# Shaping a helical minibinder against a glyoxalase-family protein

A phenylalanine in a surface loop is the most distinctive residue of the site considered here, which also includes helical stretches and neighbouring loops. The target is a predicted glyoxalase/bleomycin resistance protein/dioxygenase from Acholeplasmataceae, possibly a single domain of it.

Target sequence: MFKRIDTAFVYVSNMEASVNWYKEILGLKVALDYPGYVSFKLGETYLTLIQNKDQINQKFSTFNFFVDDAFATHQYLTEKFVEVTEIKSDGVDHFAFFDLDGNRLEICSFK

Starting binder, 73 residues: MMSREEKRIVRRRLRILKKYARKNGDSELIEEIAEVIIRAMDGDSDYEDILEELEDLIKKVVKKDPDFLFDDQ

Folding the sequences together gives this model.
């Protein structure tokens, strides 16, 4: 019946700047490109940016990224001038980071 | 290539600009910030050129909101 979560959405104020940031900083590849709607492919899922500055969420993330090594990713993002929180290791390694608009994005990795 | 201290200075100025742009929904400043970040990562970037551009952007912010740098609440 239900197979997977297909898409996560992030609202951005400037599509061109955000698309470039997600490509260059996070290494994501564009799969769909429409006015106000750009999707990146991550494995079998999509991350979609929607241009709507009124829906930007700086406090709460509704999804997380899986990465192989949260500590390596934390260092990488710091070197790219990305704001990051402290890594917490309470069953999984996890932290938050923030995109150009201050959207809170979360990362986890499993031991 | 920037030193550890130069990166800290750049990061702090970016934090000021990001805070202002996010608070005010300034999508044009968001674009300018993104462009500076990409240049700062290019490895052939000169710290003094990056810092000058960041300080010029901060001067524009201060002109628009003279108390912003001191509103740390």
């Amino acid at each position: 019946m239900f197979k997977r979560i297909d898409t996560a959405f992030v609202y951005v104020s400037n599509m061109e700047a955000s698309v470039n940031w997600y490509k260059e900083i996070l290494g994501l590849k564009v799969a769909l490109d429409y006015p106000g709607y750009v999707s990146f492919k991550l494995g079998e899922t999509y991350l979609t940016l929607i241009q709507n500055k009124d829906q930007i969420n700086q406090k709460f993330s509704t999804f997380n990224f899986f990465v192989d090594d949260a500590f390596a990713t934390h260092q990488y993002l710091t070197e790219k001038f990305v704001e990051v929180t402290e890594i917490k290791s309470d069953g999984v390694d996890h932290f938050a980071f923030f995109d150009l608009d201050g959207n809170r994005l979360e990362i986890c990795s499993f031991k | 290539m920037m030193s550890r201290e130069e990166k800290r200075i750049v990061r702090r100025r970016l934090r000021i600009l990001k805070k202002y742009a996010r608070k005010n929904g300034d999508s044009e400043l968001i674009e300018e910030i993104a462009e500076v970040i990409i240049r700062a990562m290019d490895g052939d970037s000169d710290y003094e050129d990056i810092l000058e551009e960041l300080e010029d952007l901060i001067k524009k912010v201060v002109k628009k909101d003279p108390d912003f740098l001191f509103d740390d609440q």

All structures and binding outcomes below are computed estimates, and none has been measured. Each round mutates the best design so far, called the reference. Residues belong to the binder unless identified as the target's.

## Helices 1 and 2

Round 1 tests R22→L + A34→V, in helices 1 and 2 respectively. The starting design has no reliably modelled binding position, so neither old residue has known partners. The variant is predicted to bind less avidly than the reference. It too lacks a dependable pose, leaving no contacts to explain the result.

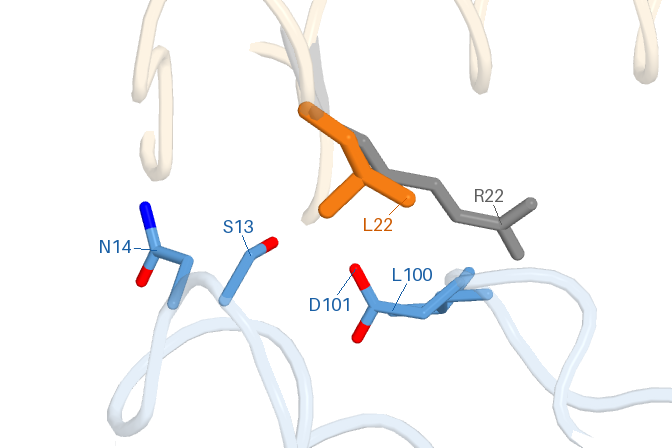
R22→L near target S13, N14, L100 and D101, with the old binder superimposed on the new pose, the old side chain gray, the new one orange and target residues blue. Dashes in these pictures mark polar contacts in a single prediction; some don't hold up in repeat predictions, and the text doesn't count them.

Round 2 tests M41→S in helix 2, where the methionine likewise has no assignable contacts. Engineered into the reference, the mutation is predicted to tighten binding greatly, and it is carried forward. A defined pose emerges, with S41 resting against target K80, hydrogen bonding to that residue's backbone and also engaging it through its own backbone. A small side chain probably lets the helix approach more closely than methionine allows.

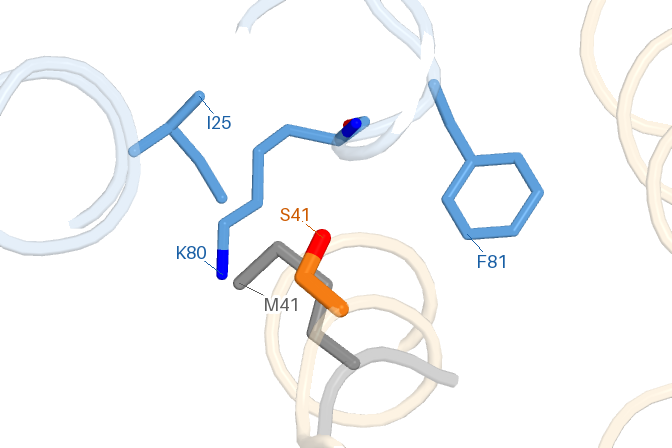
M41→S with target I25, K80 and F81.

Round 3 tests I38→L. This helix 2 isoleucine lies against target N20, E24 and I25. In a word, the prediction is worse. Leucine keeps target E24 and I25 but not N20. K18 gains a hydrogen bond to the backbone of target F81, while S27 loses its hydrogen bond to target N14, A34 leaves target A17, and S41 loses its bond to the target K80 backbone. Moving a side-chain branch seems enough to unsettle the whole helix.

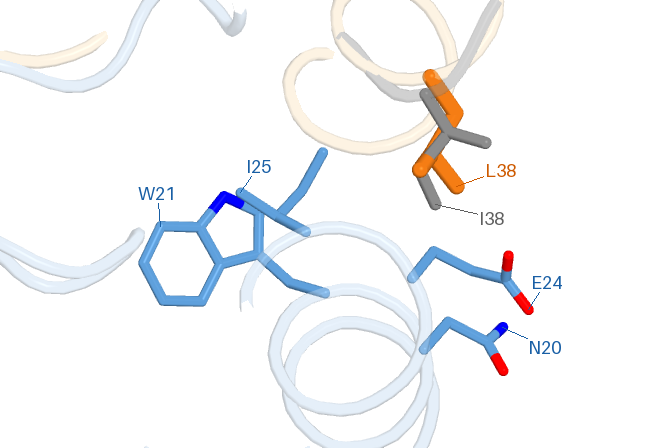
I38→L with target N20, W21, E24 and I25.

Round 4 makes the opposite exchange, L14→I, at a helix 1 residue that packs against target F81. This variant is expected to bind less avidly than the reference. Isoleucine touches the same ring, so the contacts do not explain the loss. Its branch near the backbone may simply suit the helix less well.

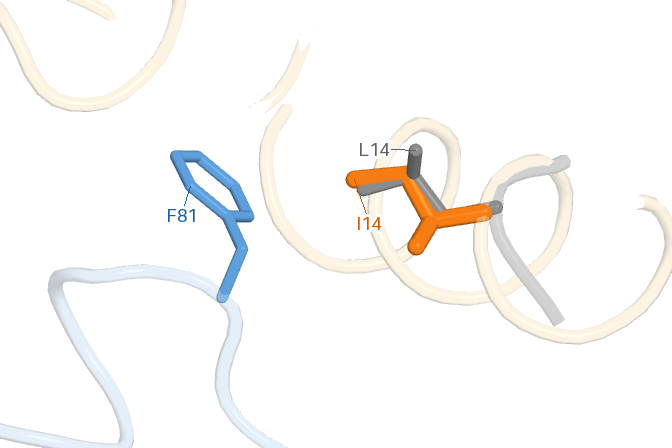
L14→I with target F81.

Round 5 combines I38→L + S41→A. In the reference, I38 meets target N20, E24 and I25, and S41 hydrogen bonds with target K80. Together the mutations are predicted to loosen binding. L38 again misses target N20, and A41 keeps its packing and backbone hydrogen bond but has no hydroxyl to offer. The S27 bond to target N14 disappears, as does the packing of A34 on target A17 and I37 on target I25. Since I38→L is unfavorable alone, alanine need not be responsible.

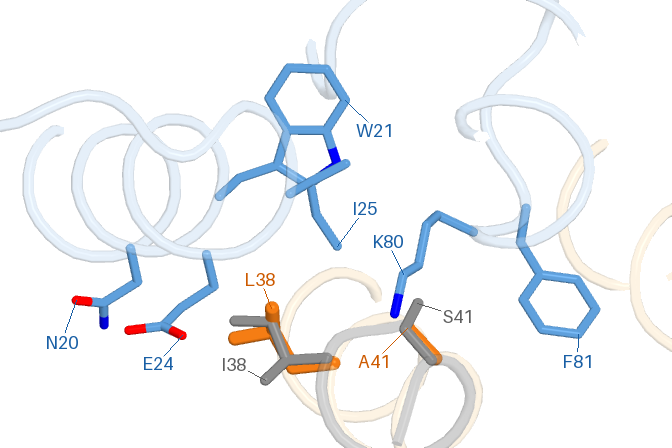
I38→L + S41→A with target N20, W21, E24, I25, K80 and F81.

Round 6 tests I33→A, at a helix 2 residue that only grazes target L100. The computed verdict is much worse. Alanine has no persistent target contact, and the links from S27 to target N14 and A34 to target A17 are lost. So large a penalty for so marginal a contact suggests that I33 supports the binder's own helix packing.

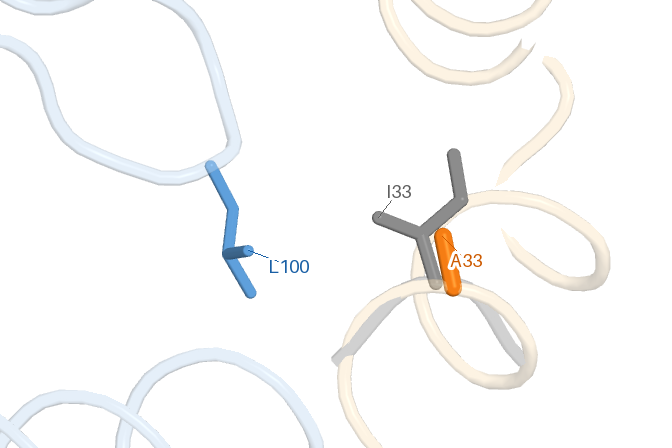
I33→A with target L100.

Round 7 tests I37→L in helix 2, where isoleucine rests on target I25. The variant is predicted to bind less avidly than the reference. Leucine reaches both target I25 and F81. New hydrogen bonds join K18 to the target F81 backbone and E31 to target N14, and S27 meets target S13. However, M2 leaves target F81, A34 leaves target A17, and S27 loses its bond to target N14. The added contacts apparently come with a less favorable seating of the binder.

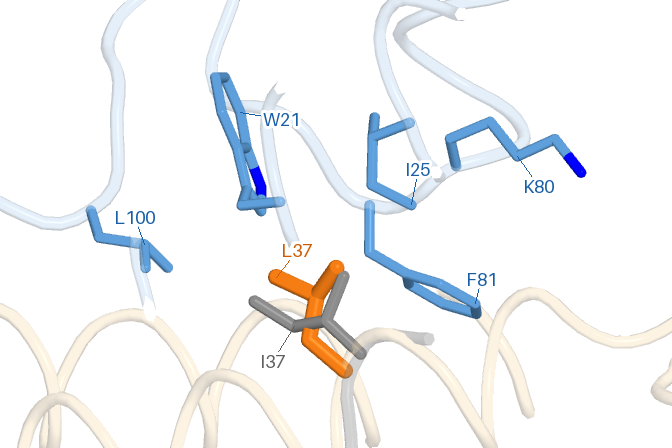
I37→L with target W21, I25, K80, F81 and L100.

## Across the binder's surface

Round 8 tests K18→L + E31→Y. K18, in helix 1, forms a salt bridge with target E83. E31, in helix 2, touches target A17 and sits near the like charge of target E16. Introduced together, the mutations are predicted to tighten binding, and both enter the reference.

L18 only brushes target L100, while Y31 spreads over target N14, E16 and A17. S27 gains packing on target S13 but loses a hydrogen bond to target N14, and A34 leaves target A17. Replacing a repelled carboxylate with a broad neutral ring plausibly outweighs the lost salt bridge, though this round cannot divide the credit.

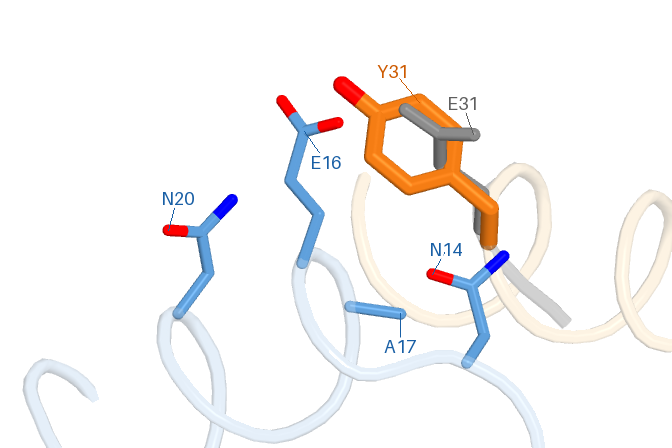
E31→Y with target N14, E16, A17 and N20.

Round 9 tests K7→M in helix 1, where lysine lies against target F81. In a word, the prediction is neutral, and the reference keeps lysine. Methionine touches target E79 as well as F81. Either side chain can probably supply the flexible nonpolar stretch that the ring accepts here.

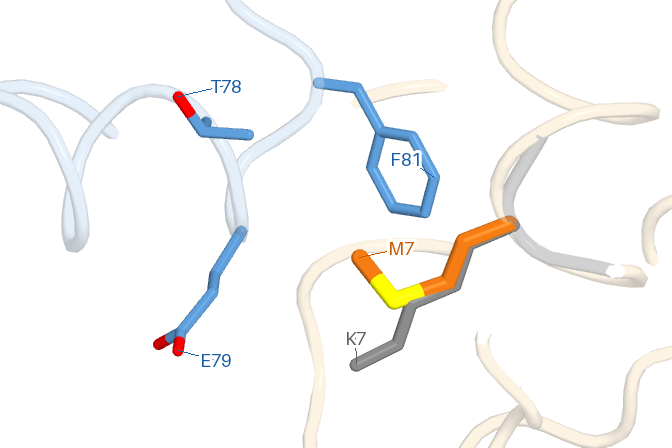
K7→M with target T78, E79 and F81.

Round 10 tests K59→A, at a helix 3 position with no lasting target contact. The variant is expected to bind about as well as the reference and is not adopted. Alanine makes no contact either, as befits a position away from the interface.

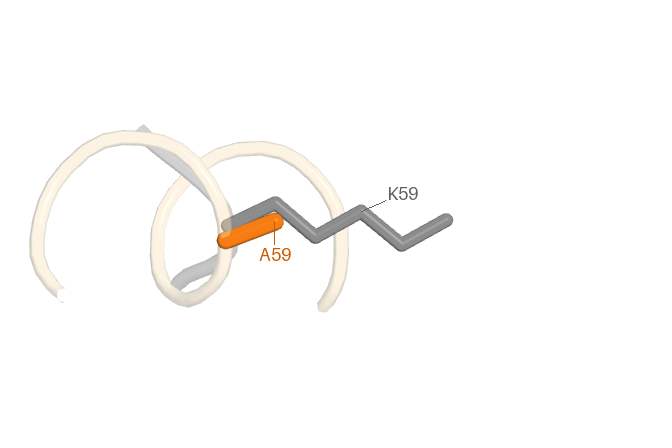
K59→A, with no target residue close enough to be drawn.

## Helix 2 and its surroundings

Round 11 tests A34→V alone. The alanine now packs against target L100. Engineered into the reference, the mutation is predicted to loosen binding sharply. Valine touches target A17, W21 and L100, but Y31 loses target N14 and I38 loses target I25. Its rigid branch close to the backbone may wedge the surfaces apart, costing its neighbours their fit.

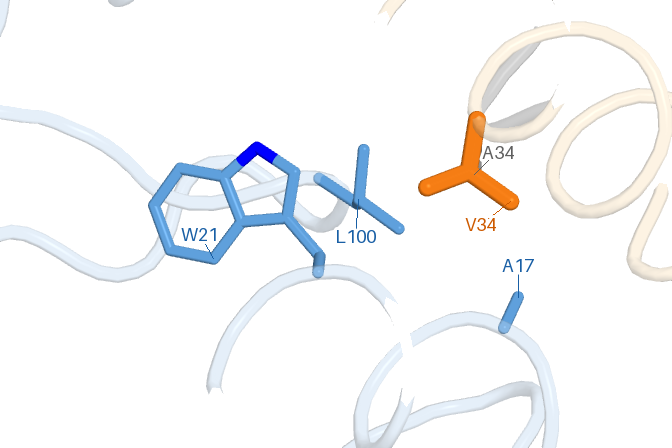
A34→V with target A17, W21 and L100.

Round 12 tests S27→A + S41→A, both in helix 2. S27 packs on target S13 and uses its backbone to hydrogen bond with target N14, while S41 engages target K80 through both side chain and backbone. The predicted effect is neutral, and both serines stay. The alanines preserve the packing and the bonds made by the binder's backbone, losing only the S41 hydroxyl's bond. Small size therefore seems more important than the hydroxyl, which fits the result of replacing methionine in round 2.

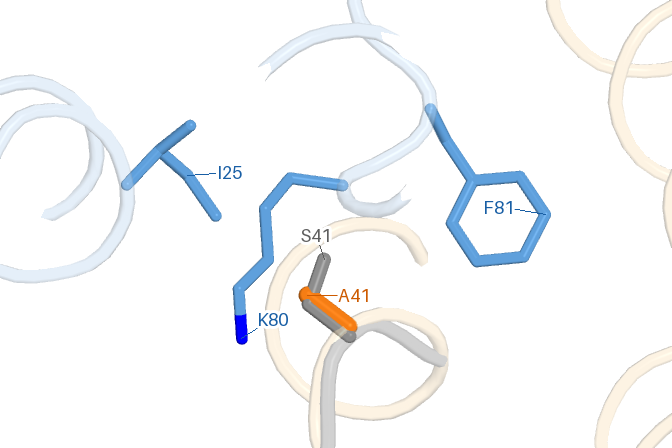
S41→A with target I25, K80 and F81.

Round 13 tests R11→F + Y31→E. R11, in helix 1, packs on target F81 and hydrogen bonds to the backbone of target T78, while Y31 covers target N14, E16 and A17. The variant is expected to bind less avidly than the reference. F11 lies along target F81, V82 and E83 but cannot make the hydrogen bond. E31 touches target A17 and bonds to target N14, yet restores the negative charge beside target E16. Either the lost bond or the repulsion could account for the decline.

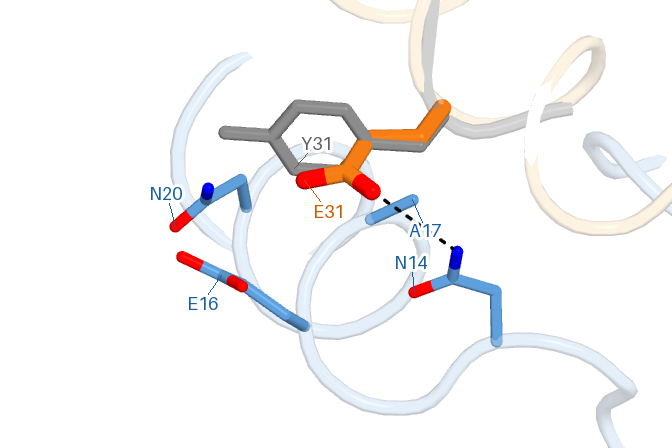
Y31→E with target N14, E16, A17 and N20.

Round 14 tests A34→N, again replacing the alanine that rests on target L100. The mutation is predicted to tighten binding and is carried forward. Asparagine packs against target W21 and L100 and hydrogen bonds to target N20 and the backbone of target A17, although I38 gives up target N20. Unlike valine, it branches farther from the backbone and carries an amide, which probably lets it satisfy the polar groups beside this hydrophobic patch.

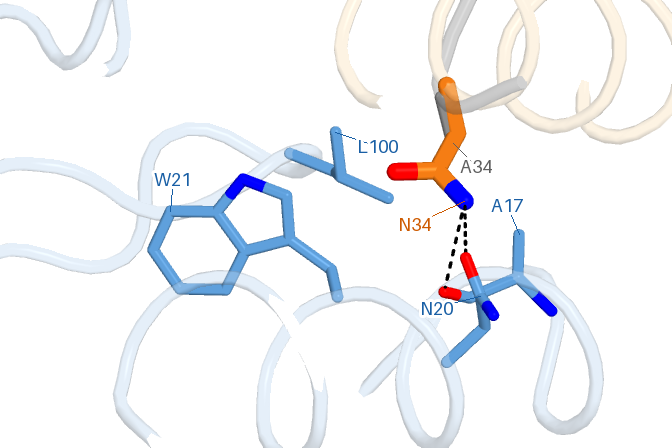
A34→N with target A17, N20, W21 and L100.

Round 15 tests N34→S + D72→L. N34 bonds to target A17 and N20 and packs on target W21 and L100, whereas D72, in the terminal loop, has no stable target partner. In a word, the prediction is worse. S34 retains only target L100, I38 trades target I25 for N20, and L72 remains out of contact. Serine is probably too short to make the amide's bonds, though an indirect effect of D72→L cannot be excluded.

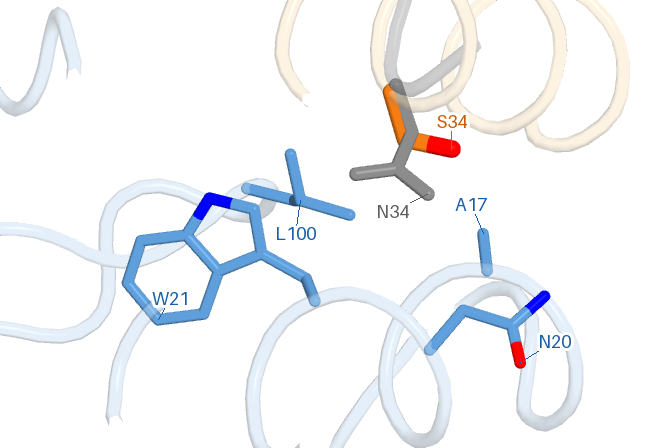
N34→S with target A17, N20, W21 and L100.

Round 16 tests I30→K + N34→M in helix 2. I30 packs on target L100, beside the hydrogen-bonded N34. The variant is predicted to bind far less avidly than the reference. K30 leaves target L100, forming a hydrogen bond with target S13 and a salt bridge with target D101. M34 touches target A17, N20, W21 and L100 without hydrogen bonding, and S27 loses target S13. The new polar contacts apparently cannot repay the lost packing and amide bonds, but the two mutations are not separated.

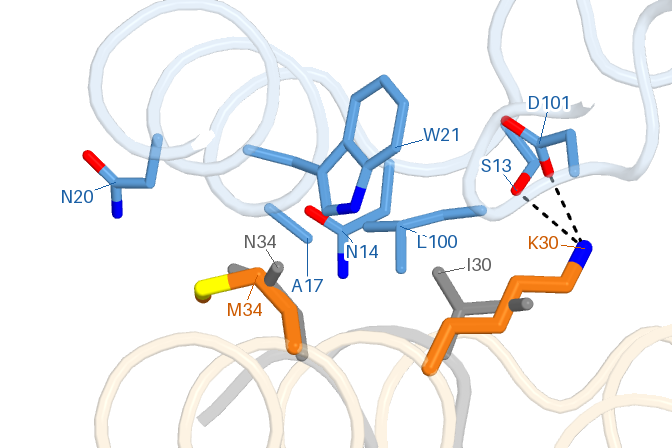
I30→K + N34→M with target S13, N14, A17, N20, W21, L100 and D101.

## What the target asks of a binder

The best design is that of round 14, carrying K18→L + E31→Y + A34→N + M41→S. It has a confidently modelled interface and is predicted to bind far better than the start.

Final binder: MMSREEKRIVRRRLRILLKYARKNGDSELIYEINEVIIRASDGDSDYEDILEELEDLIKKVVKKDPDFLFDDQ

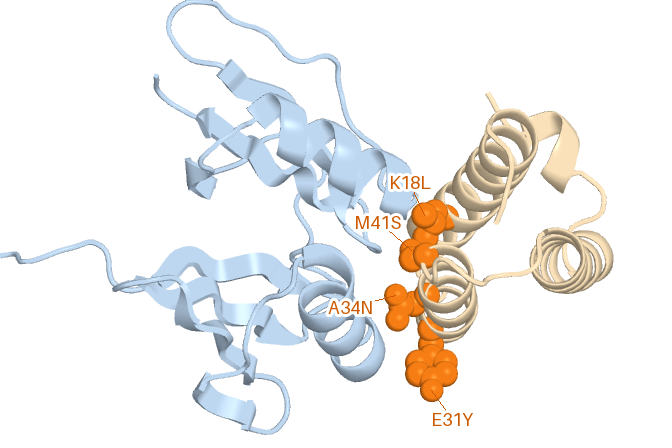
The final complex, with the target pale blue, the binder pale orange and side chains that differ from the start as orange spheres.

The predictions favor surrounding target F81 with nonpolar surface, supplied by M2, V10, L14, A40 and the aliphatic parts of K7 and R11. Target L100 forms a second hydrophobic centre, covered by L18, I30 and N34, while R22 hydrogen bonds to the backbone of target D99 and L100.

Along helix 2, the models favor a small residue at position 41 against target K80, with serine or alanine tolerated there and at position 27. Position 34 does best with asparagine, which combines packing with hydrogen bonds to target A17 and N20. Tyrosine at position 31 appears to suit the surface beside target E16, although it was only tested alongside other mutations. Isoleucine is preferred at positions 33, 37 and 38, and leucine at 14.

The predictions argue against methionine at 41, valine at 34, trimming I33 and, less certainly, an acid at 31 or lysine at 30. Even exchanges of leucine and isoleucine carry a predicted cost, and extra contacts at one position are a poor guide when they displace the rest of the helix.